Mutating a nanobody against a bacterial HNH endonuclease family protein

The starting design is a nanobody modelled against helices and an adjoining loop of a bacterial HNH endonuclease family protein, possibly a single domain of it.

Starting nanobody: QVQLQESGGGLVQAGGSLRLSCAASGRTSSIATMGWFRQAPGKEREFVAAINRSDGSAYDADSVKGRFAISRDNAKNTVYLQMNSLKPEDTAVYYCAADTNIYLLRSPEFFAYWGQGTQVTVSS

Target: MILLHSYLYAGGDQNELFDNDIEIEHIFPKKWQDTNYDGWLYADAESYLERLGNKIPFEKKLNIQAGNGYFGVKKVKYSDSSVYEVKCLGNYYKNDWIKDDIEKREESMIDRLISFFKENL

Structure prediction before any mutation:
Amino acid sequence: MILLHSYLYAGGDQNELFDNDIEIEHIFPKKWQDTNYDGWLYADAESYLERLGNKIPFEKKLNIQAGNGYFGVKKVKYSDSSVYEVKCLGNYYKNDWIKDDIEKREESMIDRLISFFKENL
Amino acid sequence: QVQLQESGGGLVQAGGSLRLSCAASGRTSSIATMGWFRQAPGKEREFVAAINRSDGSAYDADSVKGRFAISRDNAKNTVYLQMNSLKPEDTAVYYCAADTNIYLLRSPEFFAYWGQGTQVTVSS
């Protein structure tokens, strides 16, 4: 579902998802404790880490360079991505990626996927 | 296909107000963000304001903060730009823009749909 969403987000023309060494990036990072994400409860962090709204396909080379840290730092490498949604995310004007962002993205992803399946079933 | 049609431009004296409208038609269900850019003669197209259609959250450029307000009417697929305390520097062609993204983007390359523009002229 994550790859399909990114393909649809690009208007159905995203060969980079098939031609590159792609990983699933956690925007709010798996190693969130190492980055001192203030205000997060442990239970909330564990709950949101694996949500659909927190996961995006991203080139392995760039993911290594972006690191596993704070969103405001990682987004610099997101801007270099050929995956259209990742490039857009890299231009998100906020430097924080919080629960509300994850929820909003997840809602948008679900809406796009539902619309696709309705049109093609 | 999404079509965007601007209206409400014109000539106004400095300190005056105008309200721009942008109506979207066609396949509008995928549009998450609608907003406004402007282009003065000899300058690059610059971001003015945008609004998320789902939750009504709005964001604007520092140059217009406190003077311009963006709003929406989802029943009409329309967004409005209320322009107050207008300055000669606000003179430009104002373009409505729309896209499927939710990332509060401010650069023209991230907006898929554009109107033809409406002229706003602010005289001193």

All structures and binding effects here are computed predictions, not measurements. Numbering is sequential along each chain and follows no antibody scheme.

The nanobody touches the target mainly through CDR3, its third binding loop. There, Y103 hydrogen-bonds to target E85 and lies against target C88, L89, Y92 and W97. Binder I102, L104, L105 and F110 add packing, and T100 has a backbone hydrogen bond to target R112. In CDR2, D55 forms a salt bridge with target K104. Each variant mutates the working design, meaning the best nanobody so far, and is compared with it.

(1) Q: What do D55L, T100D and L104F do? A: The predicted effect is negative. Leucine cannot keep D55's salt bridge to target K104, aspartate adds charge where T100 bonds to target R112, and phenylalanine adds bulk against target Y92 and Y93. The variant has no reliable placement, so its new contacts are unknown.

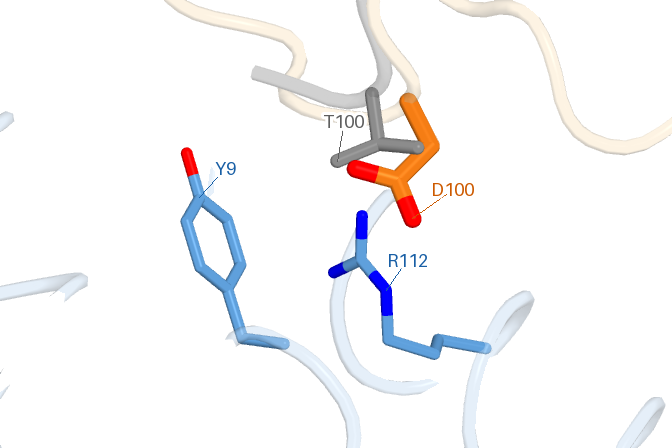
T100D overlaid on the earlier design's pose, with the old side chain gray, the new one orange, and target Y9 and R112 blue. Throughout, dashed lines are the polar contacts of just the one model drawn; only those that persist from model to model count as bonds in the text.

(2) Q: How do Y103F, R106Y and F110D fare? A: They underperform badly in silico. Phenylalanine lacks the hydroxyl that Y103 offers target E85, and aspartate replaces a ring lying on target K87, C88 and N91. Binder R106 has no consistent contact to lose. The first two losses are plausible causes, but the new pose is uncertain.

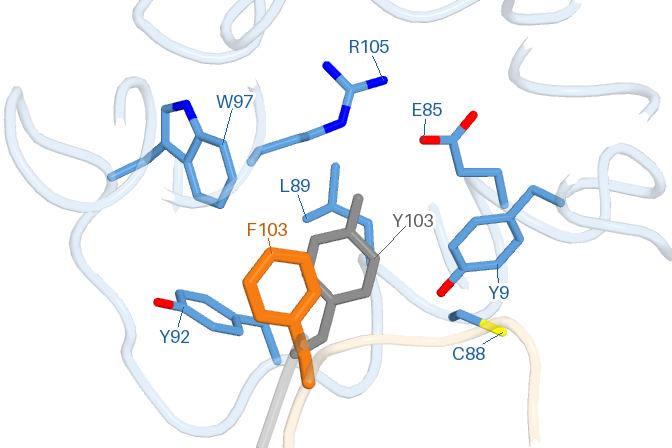
Y103F among target E85, C88, L89, Y92 and W97.

(3) Q: What about I102L, Y103G and L104F? A: The predicted effect is strongly negative, and no dependable complex emerges. Glycine removes the ring nestled among target C88, L89 and Y92. The flanking mutations reshape side chains touching target R105, Y92 and Y93, and probably cannot fill the gap.

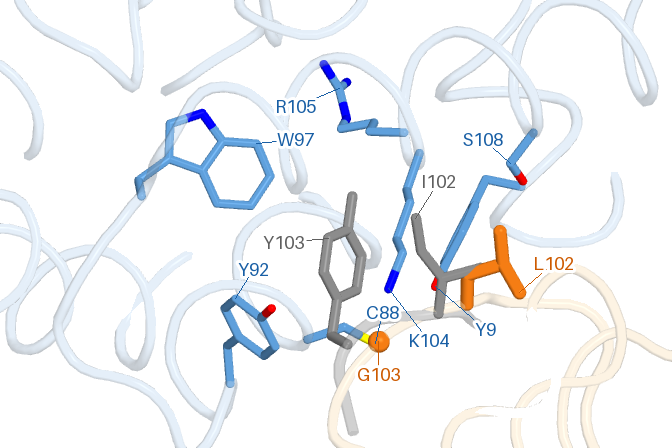
Y103G and I102L overlaid on the earlier pose, near target C88, Y92 and R105.

(4) Q: What happens with Y103I and F110S? A: The variant underperforms by a wide margin in silico. Both rings that touch target C88 give way to smaller side chains, and isoleucine cannot hydrogen-bond to target E85. Lost packing is a reasonable inference, though the nanobody's position is unresolved.

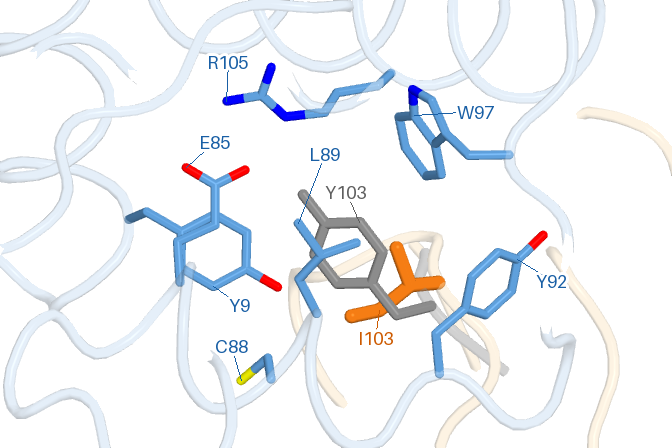
Y103I overlaid on the earlier pose, with target E85, C88, L89 and Y92.

(5) Q: And Y103I paired with L105N? A: This has a large negative predicted effect, with no trustworthy pose. Besides losing the tyrosine, the binder trades a leucine on target C88 and N91 for a polar amide, which may be costly to shield from water.

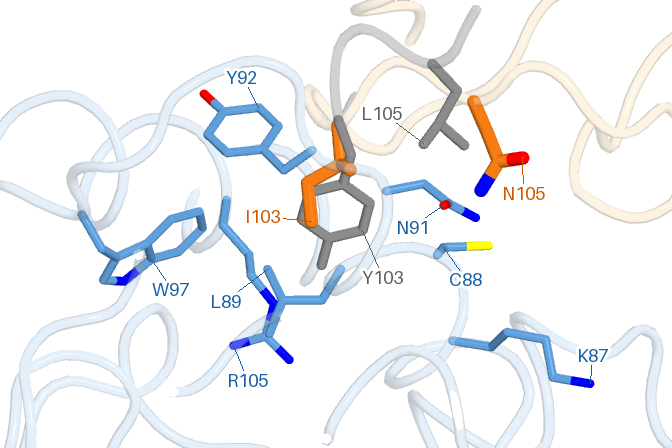
Y103I and L105N beside target C88, L89, N91 and Y92.

(6) Q: What comes of N101V and Y103W? A: The pair underperforms in silico. Binder N101 only grazes target Y9, while Y103 is closely surrounded. Tryptophan keeps an aromatic surface but is larger and has no hydroxyl for target E85. How either new side chain sits remains unclear.

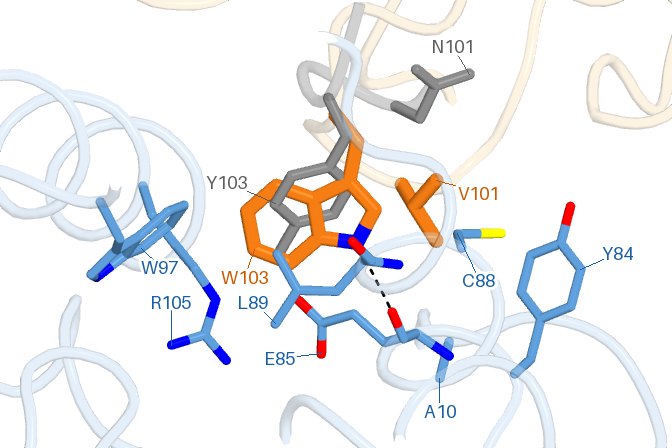
Y103W and N101V near target Y84, E85, C88 and W97.

(7) Q: How do D55T and L104I fare? A: They outperform the start in silico, and this variant becomes the working design. T55 gives up the salt bridge and instead packs against target K104 and E107. Where L104 rests on target Y92 and Y93, I104 packs against Y93 and forms a backbone-to-backbone hydrogen bond with it. Elsewhere, binder N52 and S54 gain hydrogen bonds to target S108 and D111 respectively, and binder Y59 meets target Y93. A closer fit of CDR2 may outweigh the lost charge pair, though neither mutation can be credited alone.

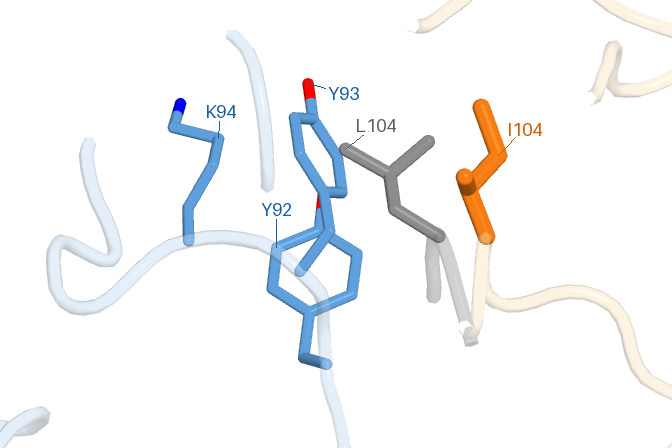
L104I beside target Y92, Y93 and K94.

(8) Q: What do S57Q and N101G do? A: The predicted effect is strongly positive, and both join the working design. S57 hydrogen-bonds to target K104, whereas the longer glutamine still touches that lysine and bonds to target Y92 and Y93. N101, which by now bonds to target Y9 and packs against Y9 and C88, becomes a glycine that only brushes target Y9 and R112. Glutamine's reach, glycine's backbone freedom, or both could explain the gain.

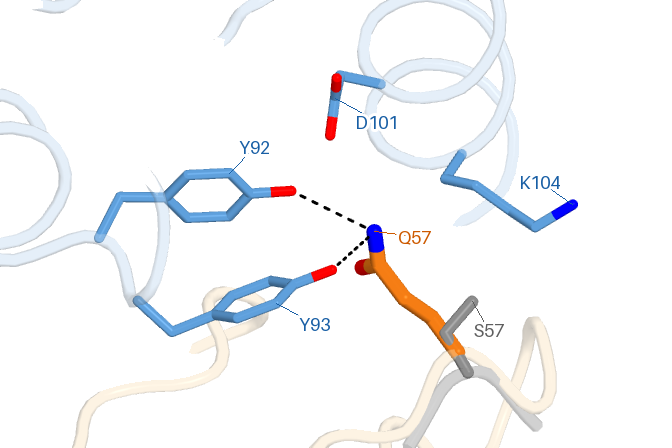
S57Q with target Y92, Y93, D101 and K104.

(9) Q: What follows from A32D, I102T and Y103G? A: The variant underperforms severely in silico and cannot be placed with confidence. Y103, which now also touches target Y9 and bonds to target R105, loses its whole side chain. Threonine offers less nonpolar surface than I102 lays on target Y9 and S108. These losses seem likelier causes than the change at A32, which hardly reaches target R112.

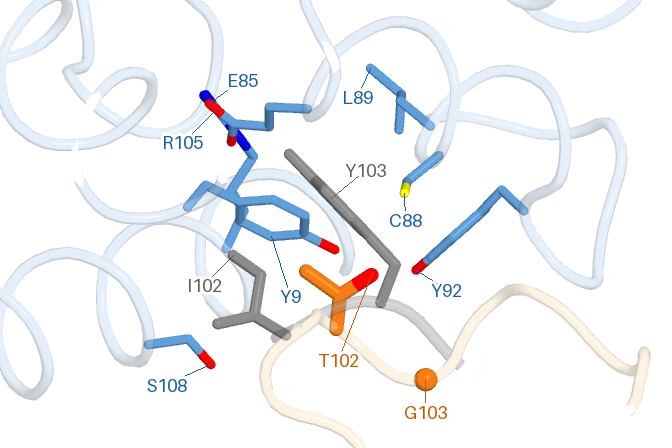
Y103G and I102T overlaid on the earlier pose, near target Y9, E85, R105 and S108.

(10) Q: What about Y59F and G101D? A: Their predicted effect is strongly negative. F59 keeps the packing on target Y93, and D101 gains a hydrogen bond to target Y9 and packing on Y9 and C88. Binder T100 gains a bond to the backbone of target Y9, while binder I102 loses its own backbone bond to that residue and meets target R105. A side chain at 101 may rearrange the loop unfavorably despite adding contacts.

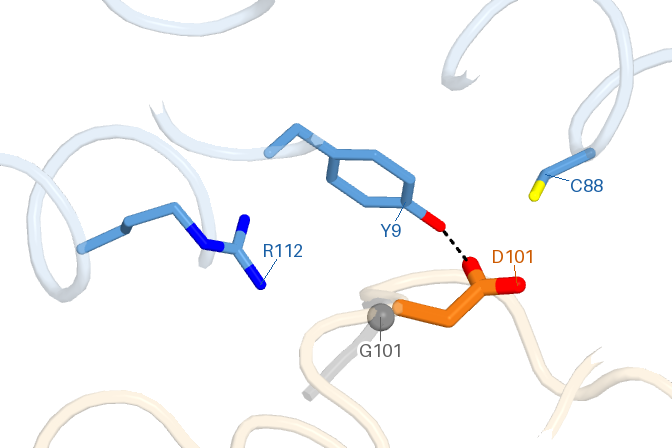
G101D beside target Y9, C88 and R112.

(11) Q: How does a variant with S54R and L105Y compare? A: It underperforms heavily in silico, leaving no clear binding mode. Arginine replaces a small serine bonded to target D111, and tyrosine replaces the leucine on target C88 and N91. Although arginine's charge complements aspartate, either new side chain may be too large.

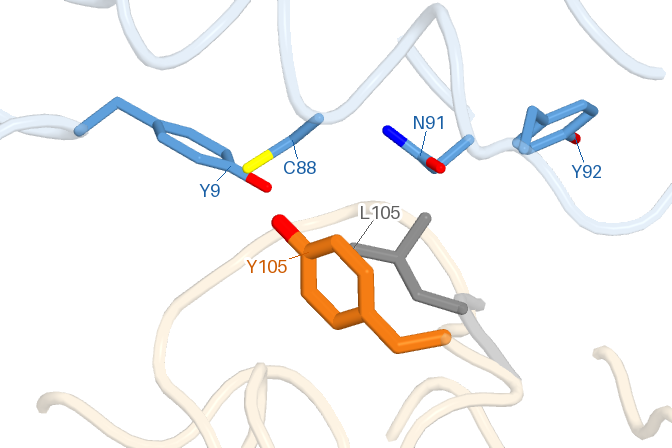
L105Y overlaid on the earlier pose, with target C88, N91 and Y92.

(12) Q: What happens with T55V and I104V? A: The predicted effect is negative. V55 still packs against target K104 and E107, and V104 keeps both the backbone bond and the packing with target Y93. The contacts do not explain the decline.

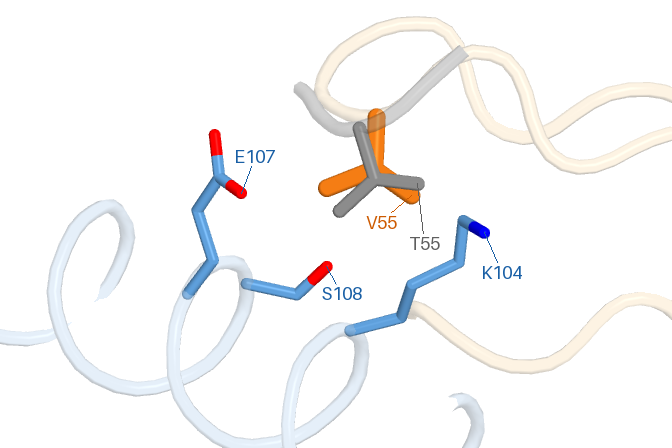
T55V near target K104, E107 and S108.

(13) Q: What comes of S29Y, Y59N and I102K? A: The variant underperforms greatly in silico, and its placement is doubtful. It replaces the serine bonded to target E119, removes a ring from target Y93, and puts a charge where I102 packs against target Y9 and S108. Lysine may be unwelcome near target R105 and R112, but its effect is not isolated.

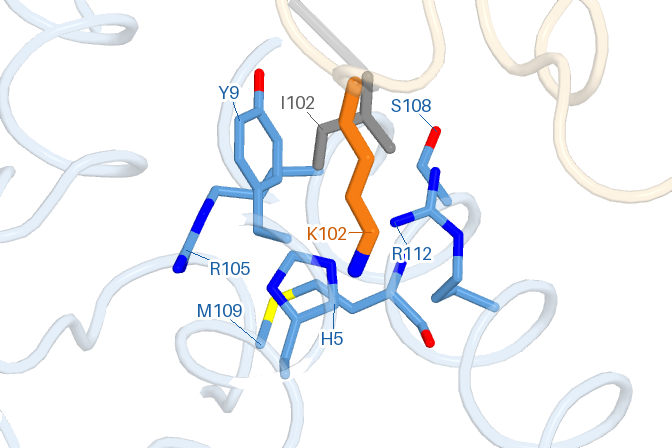
I102K overlaid on the earlier pose, among target Y9, R105, S108 and R112.

(14) Q: What do I104L and F110R do? A: They have a large negative predicted effect and yield no credible pose. Position 104, which bonds to target Y93, returns to its original leucine, while arginine replaces the ring on target C88 and N91. The reversion may undo part of the earlier gain, and a flexible, charged side chain may pack poorly at 110.

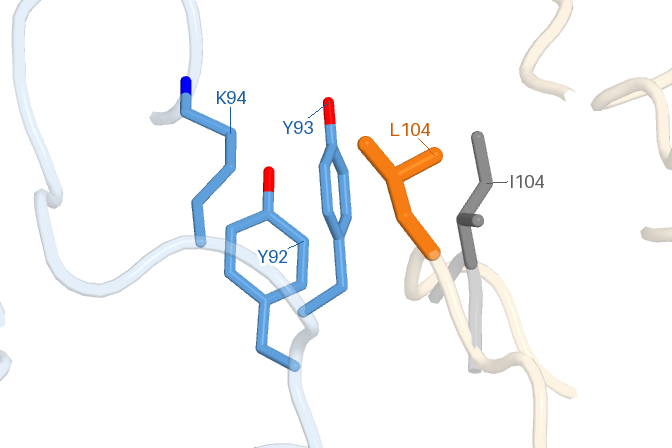
I104L beside target Y92, Y93 and K94.

(15) Q: How do G101T and R106E fare? A: They underperform sharply in silico. T101 bonds to and packs against target Y9, which glycine only skims, while E106 loses most of arginine's contact with target Y93. Binder F110 also leaves target C88. As with G101D, binder T100 gains a bond to the backbone of target Y9 and binder I102 meets target R105, again suggesting that filling position 101 shifts the loop.

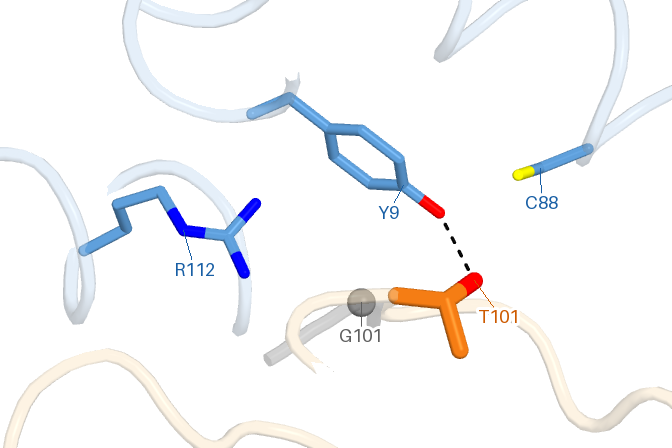
G101T with target Y9, C88 and R112.

(16) Q: What about T100I and Y103F? A: The predicted effect is strongly negative, and the complex is poorly defined. T100 bonds to target R112 through its backbone, which isoleucine could in principle also do. Phenylalanine cannot supply tyrosine's side-chain hydrogen bonding near target E85 and R105, so the missing hydroxyl is a suspect, as is added bulk at 100.

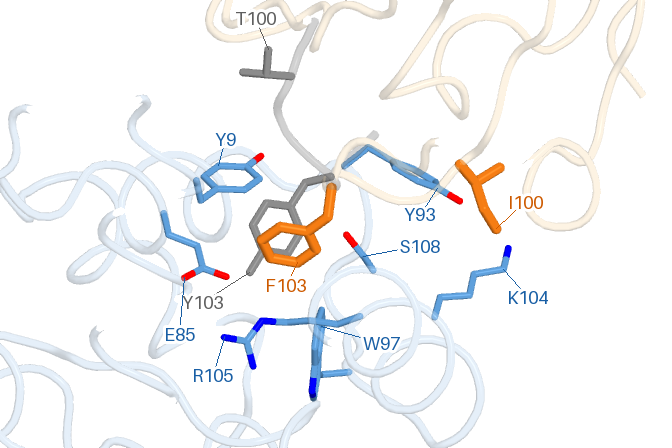
Y103F and T100I with target Y9, E85, W97 and R105.

(17) Q: What follows from S30R, T100P and L105I? A: The variant outperforms the working design in silico and replaces it. Where S30 only grazes target R112, R30 forms a salt bridge with target E119. P100 retains the backbone bond to target R112, and I105 retains the packing on target C88 and N91. The new charge pair may help, as may a loop stiffened by proline, but their effects cannot be separated.

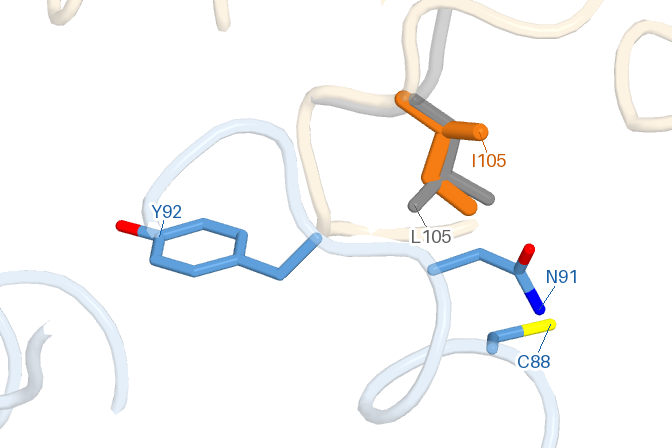
L105I beside target C88, N91 and Y92.

(18) Q: What happens with Y59T, Y103I and I104V? A: The predicted effect is negative. T59 and V104 preserve the contacts with target Y93. I103 still packs against target C88, L89 and Y92 but loses target Y9 and the hydrogen bonds to E85 and R105. New packing by binder Q57 on target Y93, and by binder I102 on target H5 and R105, apparently does not compensate.

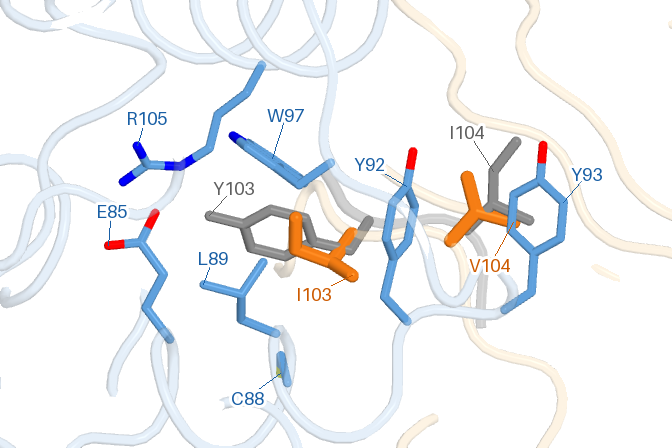
Y103I and I104V among target E85, C88, L89, Y92, Y93 and R105.

The best design overall is variant 17, which carries S30R, D55T, S57Q, T100P, N101G, L104I and L105I. It far outperforms the start in silico, and its interface is predicted with confidence.

Final nanobody: QVQLQESGGGLVQAGGSLRLSCAASGRTSRIATMGWFRQAPGKEREFVAAINRSTGQAYDADSVKGRFAISRDNAKNTVYLQMNSLKPEDTAVYYCAADPGIYIIRSPEFFAYWGQGTQVTVSS

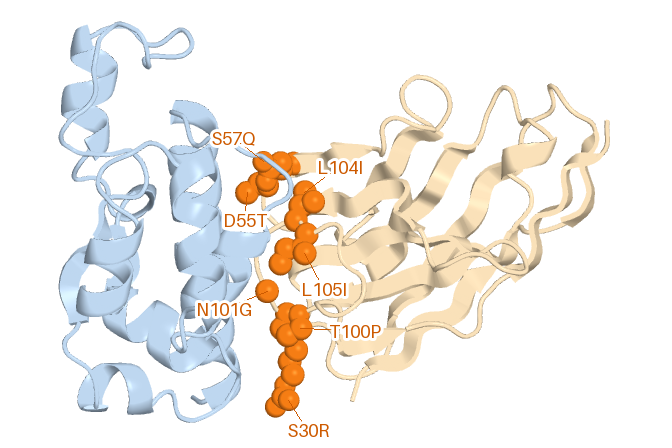
The whole final complex, with the target pale blue, the binder pale orange, and side chains that differ from the start as orange spheres.

The predictions favor an interface centered on tyrosine at binder position 103, combining ring packing among target Y9, C88, L89 and Y92 with hydrogen bonds to target E85 and R105. Around it they favor nonpolar side chains: I102 on target Y9 and S108, I104 on target Y93, and I105 and F110 on target C88 and N91. Backbone hydrogen bonds from binder P100, I102 and I104 help seat this loop, with glycine preferred at 101.

Outside CDR3, the favored contacts are mostly polar. Binder N52 and S54 bond to target S108 and D111, Q57 reaches target Y92 and Y93, and binder R27 and R30 pair with target E119. Binder T55 rests on target K104 and E107, and binder Y59 on target Y93.

The predictions disfavor variants that replace Y103 or F110, put aspartate or threonine at 101, make 102 or 105 polar, or add bulk at 54 or 104. Because these mutations always come with others, each preference is an inference from combinations.